Student: What is the starting design, and how does it sit on its target?

The target, a DUF4258 domain-containing protein from Chloroflexota: MVTAQAKQSIAAARRDLAFRAGCTEHEIIVAEVKAVEWPDSSLGRTESAGQRDSQPTPGYRLVLVAISREYEYHADENGRVVYCGRRRQG

The starting nanobody, numbered sequentially like the target: QVQLVETGGGLVQPGGSLRLSCTASGFTFSSYQMTWYRQAPGKQRELVAVIWSDGGRTNYTDSVRGRFTISRDNTKNMVYLQMNSLKPEDTAVYYCNVDGEDSWGQGTQVTVSS

Structure prediction before any mutation:
């Protein structure tokens, strides 16, 4: 488990999700932290604006839970996070 | 396909106002929260405001709270951003988005300058 390595990225994701879900950061559960090497600085997303670096970018896939719903974030190692939406129910 | 079209940007003096509109299609609009983002040159896109699907709950970043108002019309599939008391630091391309959707519209340029 790489949770300690991802501390900065987890904190950024909690702040972002608290904003979106209308809850406090401590009400958010971290359900998954997975180390991932993204193809570039878009962190596995179709970046439409901003600068893009084509170099592989180490980071994380994060799953957070707020108000009984799972949310996905993609992150680098430096606290930059991208909100990827609610996970589909299985 | 999700499609998002932003309009209403322009050039305005400090202290002025603009109202942005976002037309959304390709998904069940009334089921999703909607967001406004902005991106200044050389900076990462940042979250500005969010509105829940029922339109009754909203949130704003500290830099715009009290000046900007997000609203929605679920019968027209529209999201709005009323921007008052505009400052030069509000200069950016503004984008709307739905629930972390990975495709984006062209955005609408807001420029606040004397």
């Amino acid at each position: 488990m790489v949770t300690a390595q991802a501390k900065q990225s987890i904190a950024a994701a909690r702040r972002d999700l608290a904003f979106r879900a209308g809850c406090t950061e401590h009400e958010i559960i971290v359900a998954e932290v997975k180390a991932v090497e993204w193809p570039d600085s878009s962190l596995g997303r179709t970046e439409s604006a901003g600068q893009r670096d084509s170099q592989p970018t180490p980071g994380y896939r994060l799953v957070l839970v707020a108000i009984s719903r799972e949310y996905e974030y993609h992150a680098d190692e430096n606290g930059r996070v991208v909100y990827c939406g609610r996970r589909r129910q299985g | 396909q999700v499609q998002l079209v932003e309009t209403g940007g322009g050039l305005v003096q400090p202290g002025g106002s603009l109202r942005l509109s976002c037309t959304a299609s390709g998904f069940t609009f009334s089921s999703y929260q909607m967001t406004w983002y902005r991106q200044a040159p050389g900076k990462q896109r940042e979250l500005v405001a969010v509105i829940w699907s029922d339109g009754g709950r909203t949130n704003y970043t500290d830099s715009v709270r009290g000046r900007f108002t997000i609203s929605r019309d679920n019968t027209k599939n529209m999201v709005y951003l009323q921007m008052n008391s505009l400052k030069p630091e509000d200069t950016a391309v503004y984008y709307c988005n739905v629930d972390g959707e990975d495709s984006w519209g062209q955005g609408t340029q807001v420029t606040v300058s004397s």

Tutor: All structures and binding changes here are computed predictions, not lab measurements. The binder's Leu47, Val50, Asn59 and Thr61 gather around Phe19 on a target helix, while its Gln33 and Tyr37 hydrogen-bond to the target's Arg20. Binder Trp52 lies against target residues 20 to 22. In CDR3, Asp99 reaches the target's Tyr83 and Arg86, and Gly100 and Asp102 meet the target loop carrying Arg45 and Thr46. Each variant is compared with its parent, the best design so far.

Student: Would Trp52Arg+Arg57Lys+Asp102Glu be expected to bind better or worse than the parent?

Tutor: Far worse. In the parent's CDR2, Trp52 covers the target's Arg20, Ala21 and Gly22, and Arg57 grazes the last two. Asp102 forms a salt bridge with target Arg45 and hydrogen-bonds to Thr46. The variant has no reliable placement, and the blame cannot be divided among three substitutions.

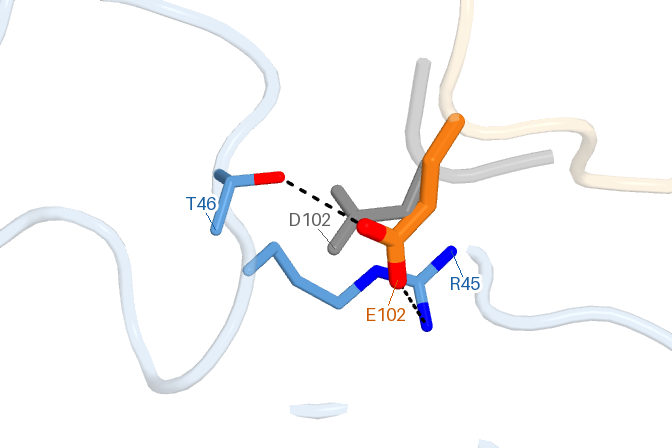
Asp102Glu beside target Arg45 and Thr46, with the old side chain gray, the new one orange and target residues blue. These views use one predicted model apiece and draw its polar contacts as dashes; a bond that most other predictions lack is treated as absent in the text.

Student: How does Val50Phe fare in the predictions?

Tutor: It fares much worse. Val50, in CDR2, rests against the target's Phe19, and with phenylalanine there the complex becomes uncertain. Two aromatic rings can stack well, but with several binder residues already surrounding Phe19, there may be no room for another ring.

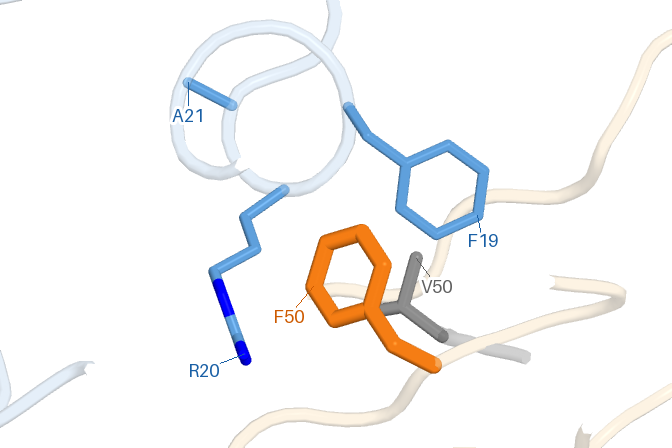
Val50Phe with target Phe19, Arg20 and Ala21.

Student: Up, down or flat: where does Gly100Lys send predicted binding?

Tutor: Down, sharply. The parent's Gly100 hydrogen-bonds through its backbone to target Arg45, whereas the variant finds no convincing pose. Glycine takes little space and permits unusual backbone angles, so a side chain may disturb this stretch of CDR3. Lysine also brings positive charge toward an arginine.

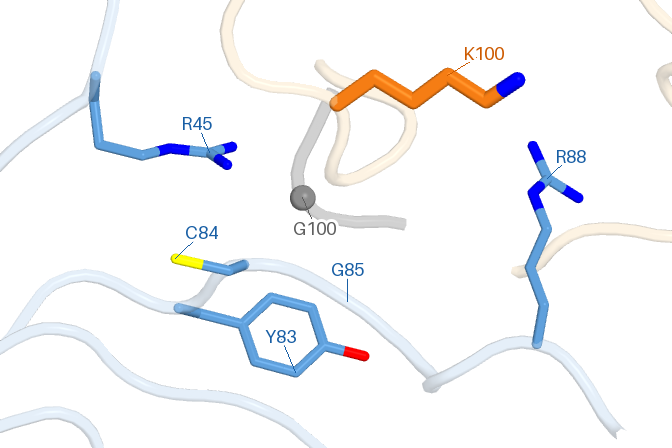
Gly100Lys, overlaid on the parent's pose, with target Arg45, Tyr83 and Cys84.

Student: Is Val50Tyr bad news for predicted binding?

Tutor: Yes, very bad. Valine's contact with target Phe19 again gives way to an unreliable model. Tyrosine's hydroxyl rescues nothing, which supports the idea that an aromatic ring is too large here.

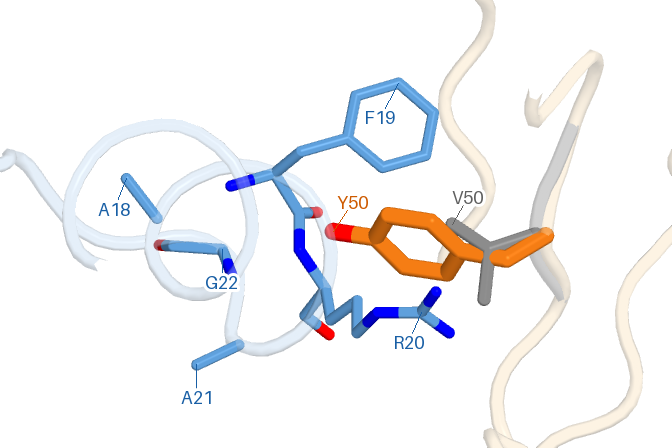
Val50Tyr, overlaid on the parent's pose, with target Phe19, Arg20 and their neighbors.

Student: Explain what Asp102Tyr is predicted to do to binding.

Tutor: It severely impairs it, leaving no trustworthy pose. Asp102 pairs with the charge of target Arg45 and hydrogen-bonds to both the side chain and backbone of Thr46. A large neutral ring probably cannot reproduce that compact polar network.

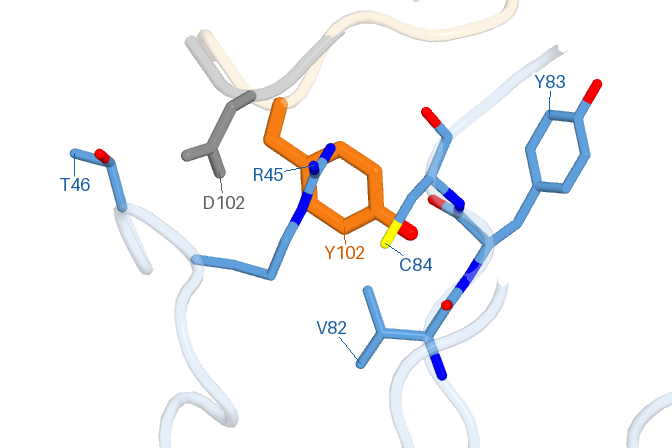
Asp102Tyr, overlaid on the parent's pose, with target Arg45, Thr46 and Tyr83.

Student: Should Asp99Glu bind better or worse than the parent?

Tutor: Worse, by the prediction. Asp99 hydrogen-bonds to the target's Tyr83 and forms a salt bridge with its Arg86, while the glutamate variant cannot be placed with confidence. The charge is unchanged, so the extra methylene presumably puts the carboxylate in a less useful spot.

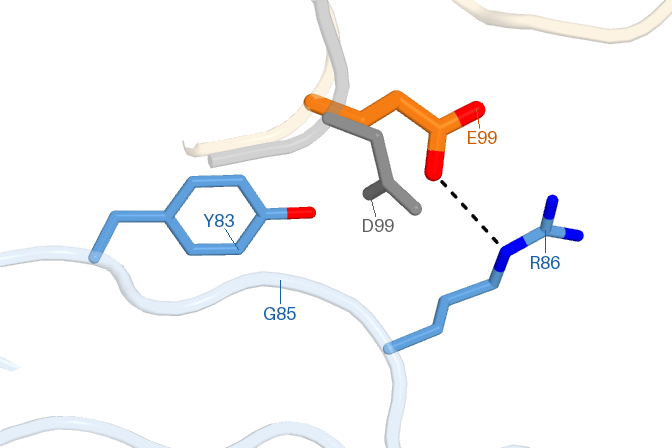
Asp99Glu with target Tyr83, Gly85 and Arg86.

Student: How does Val50Leu+Asn59Phe+Gly100Tyr fare when modelled?

Tutor: Far worse, with no settled position on the target. In the parent, Val50 and Asn59 both touch target Phe19, Asn59 also hydrogen-bonds to its backbone, and Gly100 bonds to target Arg45. All three substitutions add bulk, and phenylalanine cannot supply asparagine's side-chain hydrogen bond. Any of them could be responsible.

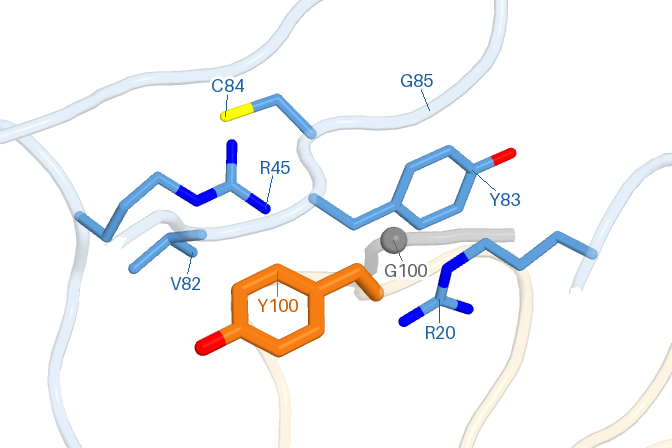
Gly100Tyr, overlaid on the parent's pose, with target Arg20, Arg45 and Tyr83.

Student: Does predicted binding go up, go down or stay flat with Asp102Gly?

Tutor: It goes far down, and the pose becomes doubtful. Glycine removes the carboxylate that engages target Arg45 and Thr46. Since both tyrosine and glycine do poorly, crowding alone is an unlikely explanation, and aspartate's own interactions seem to matter.

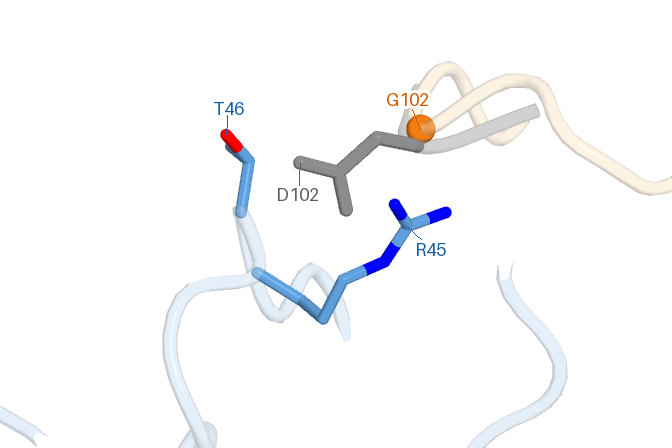
Asp102Gly, overlaid on the parent's pose, with target Arg45 and Thr46.

Student: Is Asp99Phe bad news for modelled binding?

Tutor: Yes, the loss is large, and no dependable pose emerges. Phenylalanine can offer neither aspartate's hydrogen bond to target Tyr83 nor its salt bridge to Arg86. Together with the milder loss for glutamate, this suggests that both acidity and short reach suit the position.

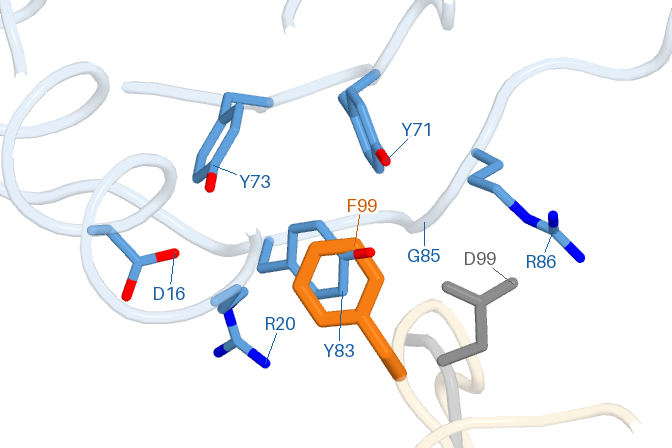
Asp99Phe, overlaid on the parent's pose, with target Arg20, Tyr83 and Arg86.

Student: What is Arg57Ile+Asp99Tyr+Gly100Trp expected to do to binding?

Tutor: It greatly impairs it, and the model cannot settle on an arrangement. Arg57 has only a glancing contact to lose, but Asp99 and Gly100 link CDR3 to target Tyr83, Arg86 and Arg45. Two large rings there are plausible culprits, although this variant cannot separate their effects from isoleucine's.

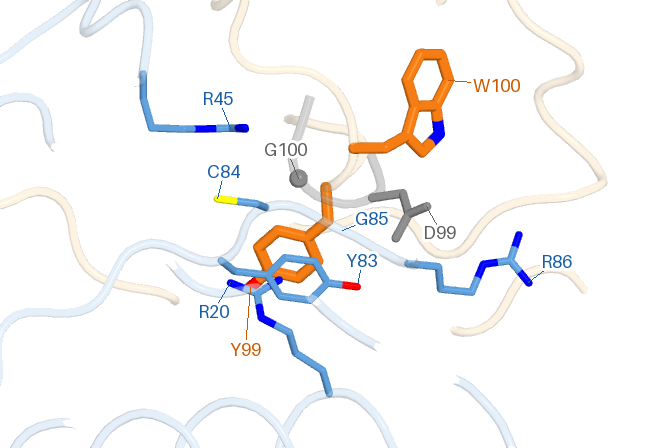
Asp99Tyr+Gly100Trp, overlaid on the parent's pose, with target Arg45, Tyr83 and Arg86.

Student: Would Arg57Tyr be predicted to bind better or worse than the parent?

Tutor: Far better. Where arginine merely brushes the target's Ala21 and Gly22, tyrosine lies against Gly22 and hydrogen-bonds to the backbone of Phe19. The binder's Trp52 also trades its packing against Arg20 and Gly22 for a hydrogen bond to the Arg20 backbone. Tyrosine probably suits this helix end because its ring can lie close to a glycine while its hydroxyl reaches exposed backbone. This variant becomes the parent.

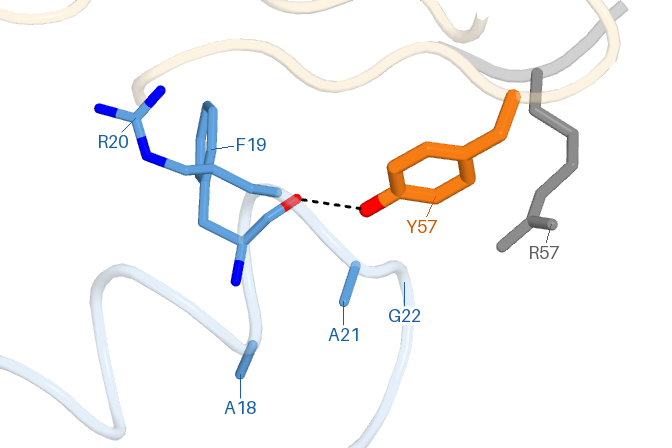
Arg57Tyr with target Phe19, Arg20, Ala21 and Gly22.

Student: How does Thr35Ala+Val50Ile+Gly100Tyr fare against that parent?

Tutor: Much worse in the prediction. In CDR1, Ala35 gives up threonine's faint contact with target Arg20, while Ile50 still rests against Phe19. Tyr100 loses glycine's backbone hydrogen bond and only skims target Arg45 and Cys84. That lost bond is the most visible suspect, but the substitution is not isolated.

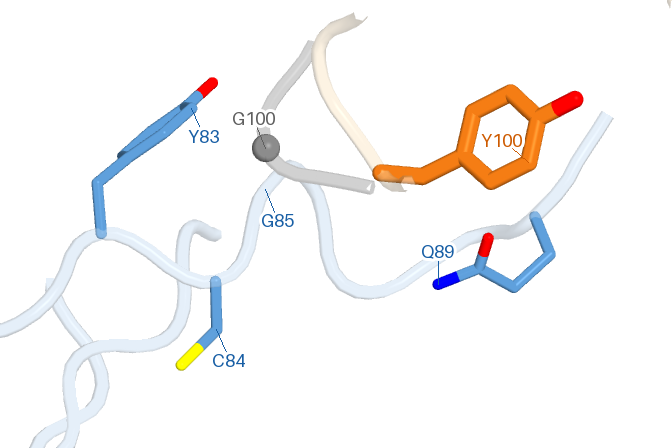
Gly100Tyr with target Tyr83, Cys84, Gly85 and Gln89.

Student: Up, down or flat for predicted binding with Tyr32Arg+Val50Ser+Asn59Arg?

Tutor: Steeply down, with no credible pose. In this parent, Tyr32 of CDR1 leans on target Arg88, while Val50 and Asn59 hold Phe19. Serine offers less hydrophobic surface, and two new arginines approach an arginine-rich face. Each could hurt, and their shares are unknown.

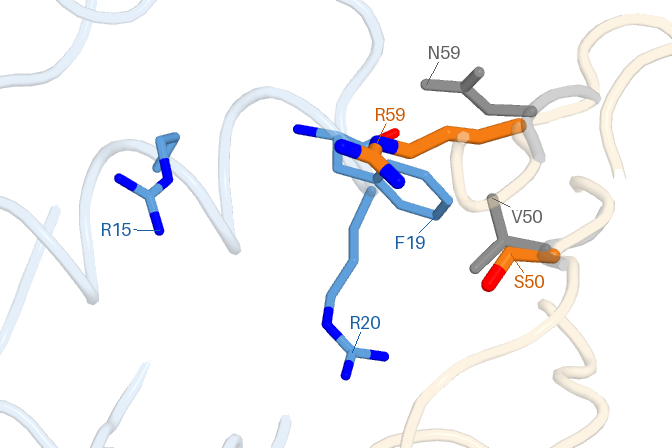
Val50Ser+Asn59Arg, overlaid on the parent's pose, with target Arg15, Phe19 and Arg20.

Student: Is Asp99Gly+Gly100Thr+Asp102Glu bad news for expected binding?

Tutor: Yes, it falls a long way, and the placement is unresolved. The parent's three residues hydrogen-bond to target Tyr83, Arg45 and Thr46, respectively. Removing one carboxylate, extending another and replacing the flexible glycine probably upsets the fit of CDR3 as a whole.

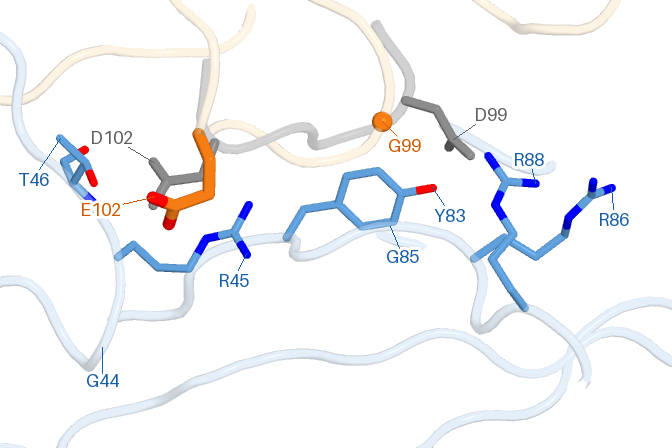
Asp99Gly+Asp102Glu, overlaid on the parent's pose, with target Arg45, Thr46, Tyr83 and Arg86.

Student: Explain the predicted effect of Asp102Asn on binding.

Tutor: It impairs binding. Asparagine still lies against target Arg45, but aspartate's packing and hydrogen bonds with Thr46 disappear. The two side chains are nearly the same size, so the site appears to want a carboxylate, with its negative charge and two accepting oxygens.

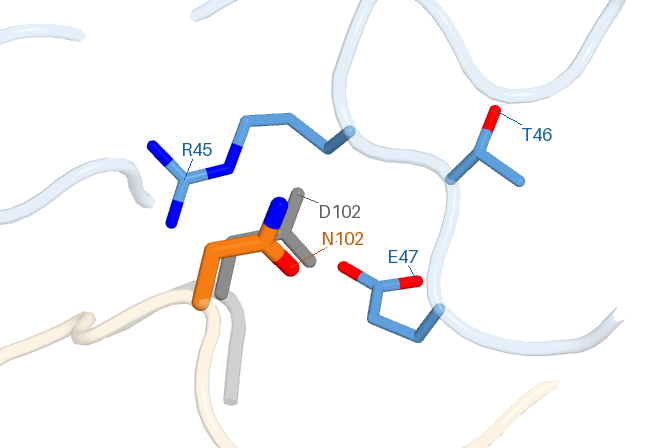
Asp102Asn with target Arg45, Thr46 and Glu47.

Student: Would Ser31Ile+Thr35Ala+Glu101Asp be expected to bind better or worse than the parent?

Tutor: Better. Position 31, in CDR1, has no persistent target contact before or after. Ala35 drops a marginal contact with target Arg20, and Asp101 in CDR3 grazes target Arg45 just as glutamate does. The contacts do not explain the gain, and no single substitution can be credited. All three carry forward into the new parent.

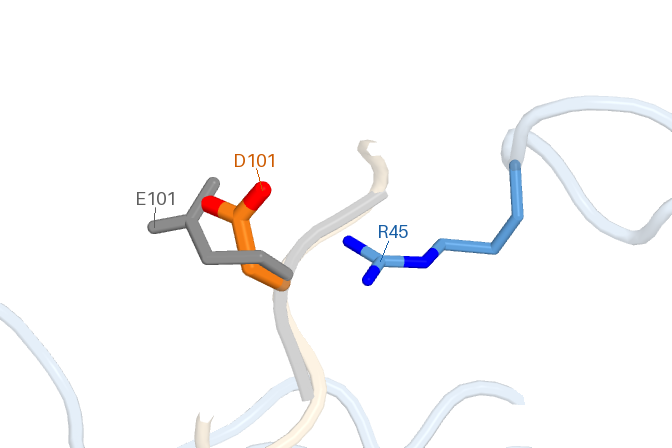
Glu101Asp with target Arg45.

Student: How does Asn59Phe+Gly100Pro+Asp102Asn fare in the model?

Tutor: Far worse, and its pose is uncertain. The parent's Asn59 bonds to the backbone of target Phe19, Gly100 bonds to Arg45, and Asp102 engages both Arg45 and Thr46. Phenylalanine lacks a polar group, and proline restricts the backbone and has no amide hydrogen. Asp102Asn alone is unfavorable in the previous parent, but need not account for this whole loss.

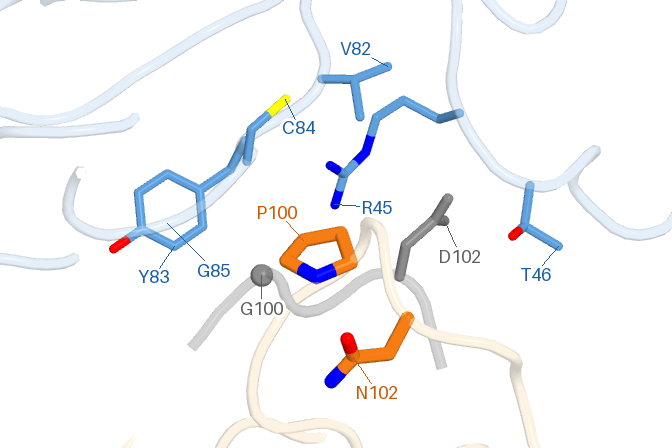
Gly100Pro+Asp102Asn, overlaid on the parent's pose, with target Arg45, Thr46 and Tyr83.

Student: Up, down or flat: how does Gln33Glu affect predicted binding?

Tutor: Essentially flat. Gln33, in CDR1, hydrogen-bonds to the backbone of target Arg20. Glutamate instead forms a salt bridge with target Arg88, and the binder's Asp99 gains contact with target Gly85. The gains and the loss seem to cancel, and the parent stays.

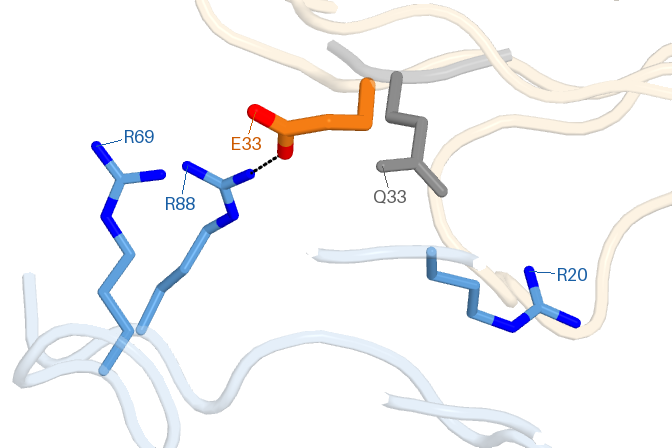
Gln33Glu with target Arg20, Arg69 and Arg88.

Student: Which design is best overall?

Tutor: The one carrying Ser31Ile+Thr35Ala+Arg57Tyr+Glu101Asp. It is predicted to bind far better than the starting design, with a confidently modelled interface.

Its sequence is: QVQLVETGGGLVQPGGSLRLSCTASGFTFSIYQMAWYRQAPGKQRELVAVIWSDGGYTNYTDSVRGRFTISRDNTKNMVYLQMNSLKPEDTAVYYCNVDGDDSWGQGTQVTVSS

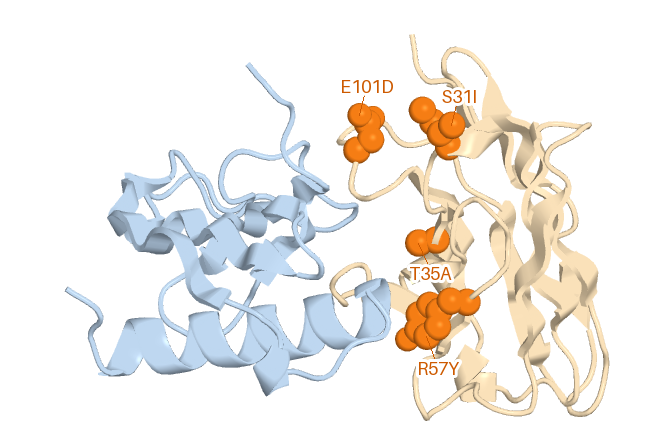
The final complex, with the target pale blue, the binder pale orange and side chains that differ from the start as orange spheres.

Student: So what does this target want from a binder?

Tutor: The predictions favor a hold on two patches. At the helix, the binder's Leu47, Val50, Asn59 and Thr61 surround target Phe19, with a compact hydrophobic side chain preferred at 50. Binder Tyr37 hydrogen-bonds to target Arg20, while Gln33, Trp52, Tyr57 and Asn59 bond to the backbone of Phe19 or Arg20. Tyrosine at 57, combining a flat ring with a hydrogen-bonding tip, gives the clearest gain.

At the other patch, the predictions favor short acidic side chains and a glycine in CDR3: Asp99 for target Tyr83 and Arg86, Gly100 for a backbone bond to target Arg45, and Asp102 for Arg45 and Thr46. Binder Ile31, Ala35 and Asp101 are favored as a set, and position 33 accepts glutamine or glutamate.

They argue against aromatic rings at 50, lengthening Asp99, and taking the carboxylate away from either 99 or 102. Every variant replacing Gly100 also does poorly, though only lysine appears alone.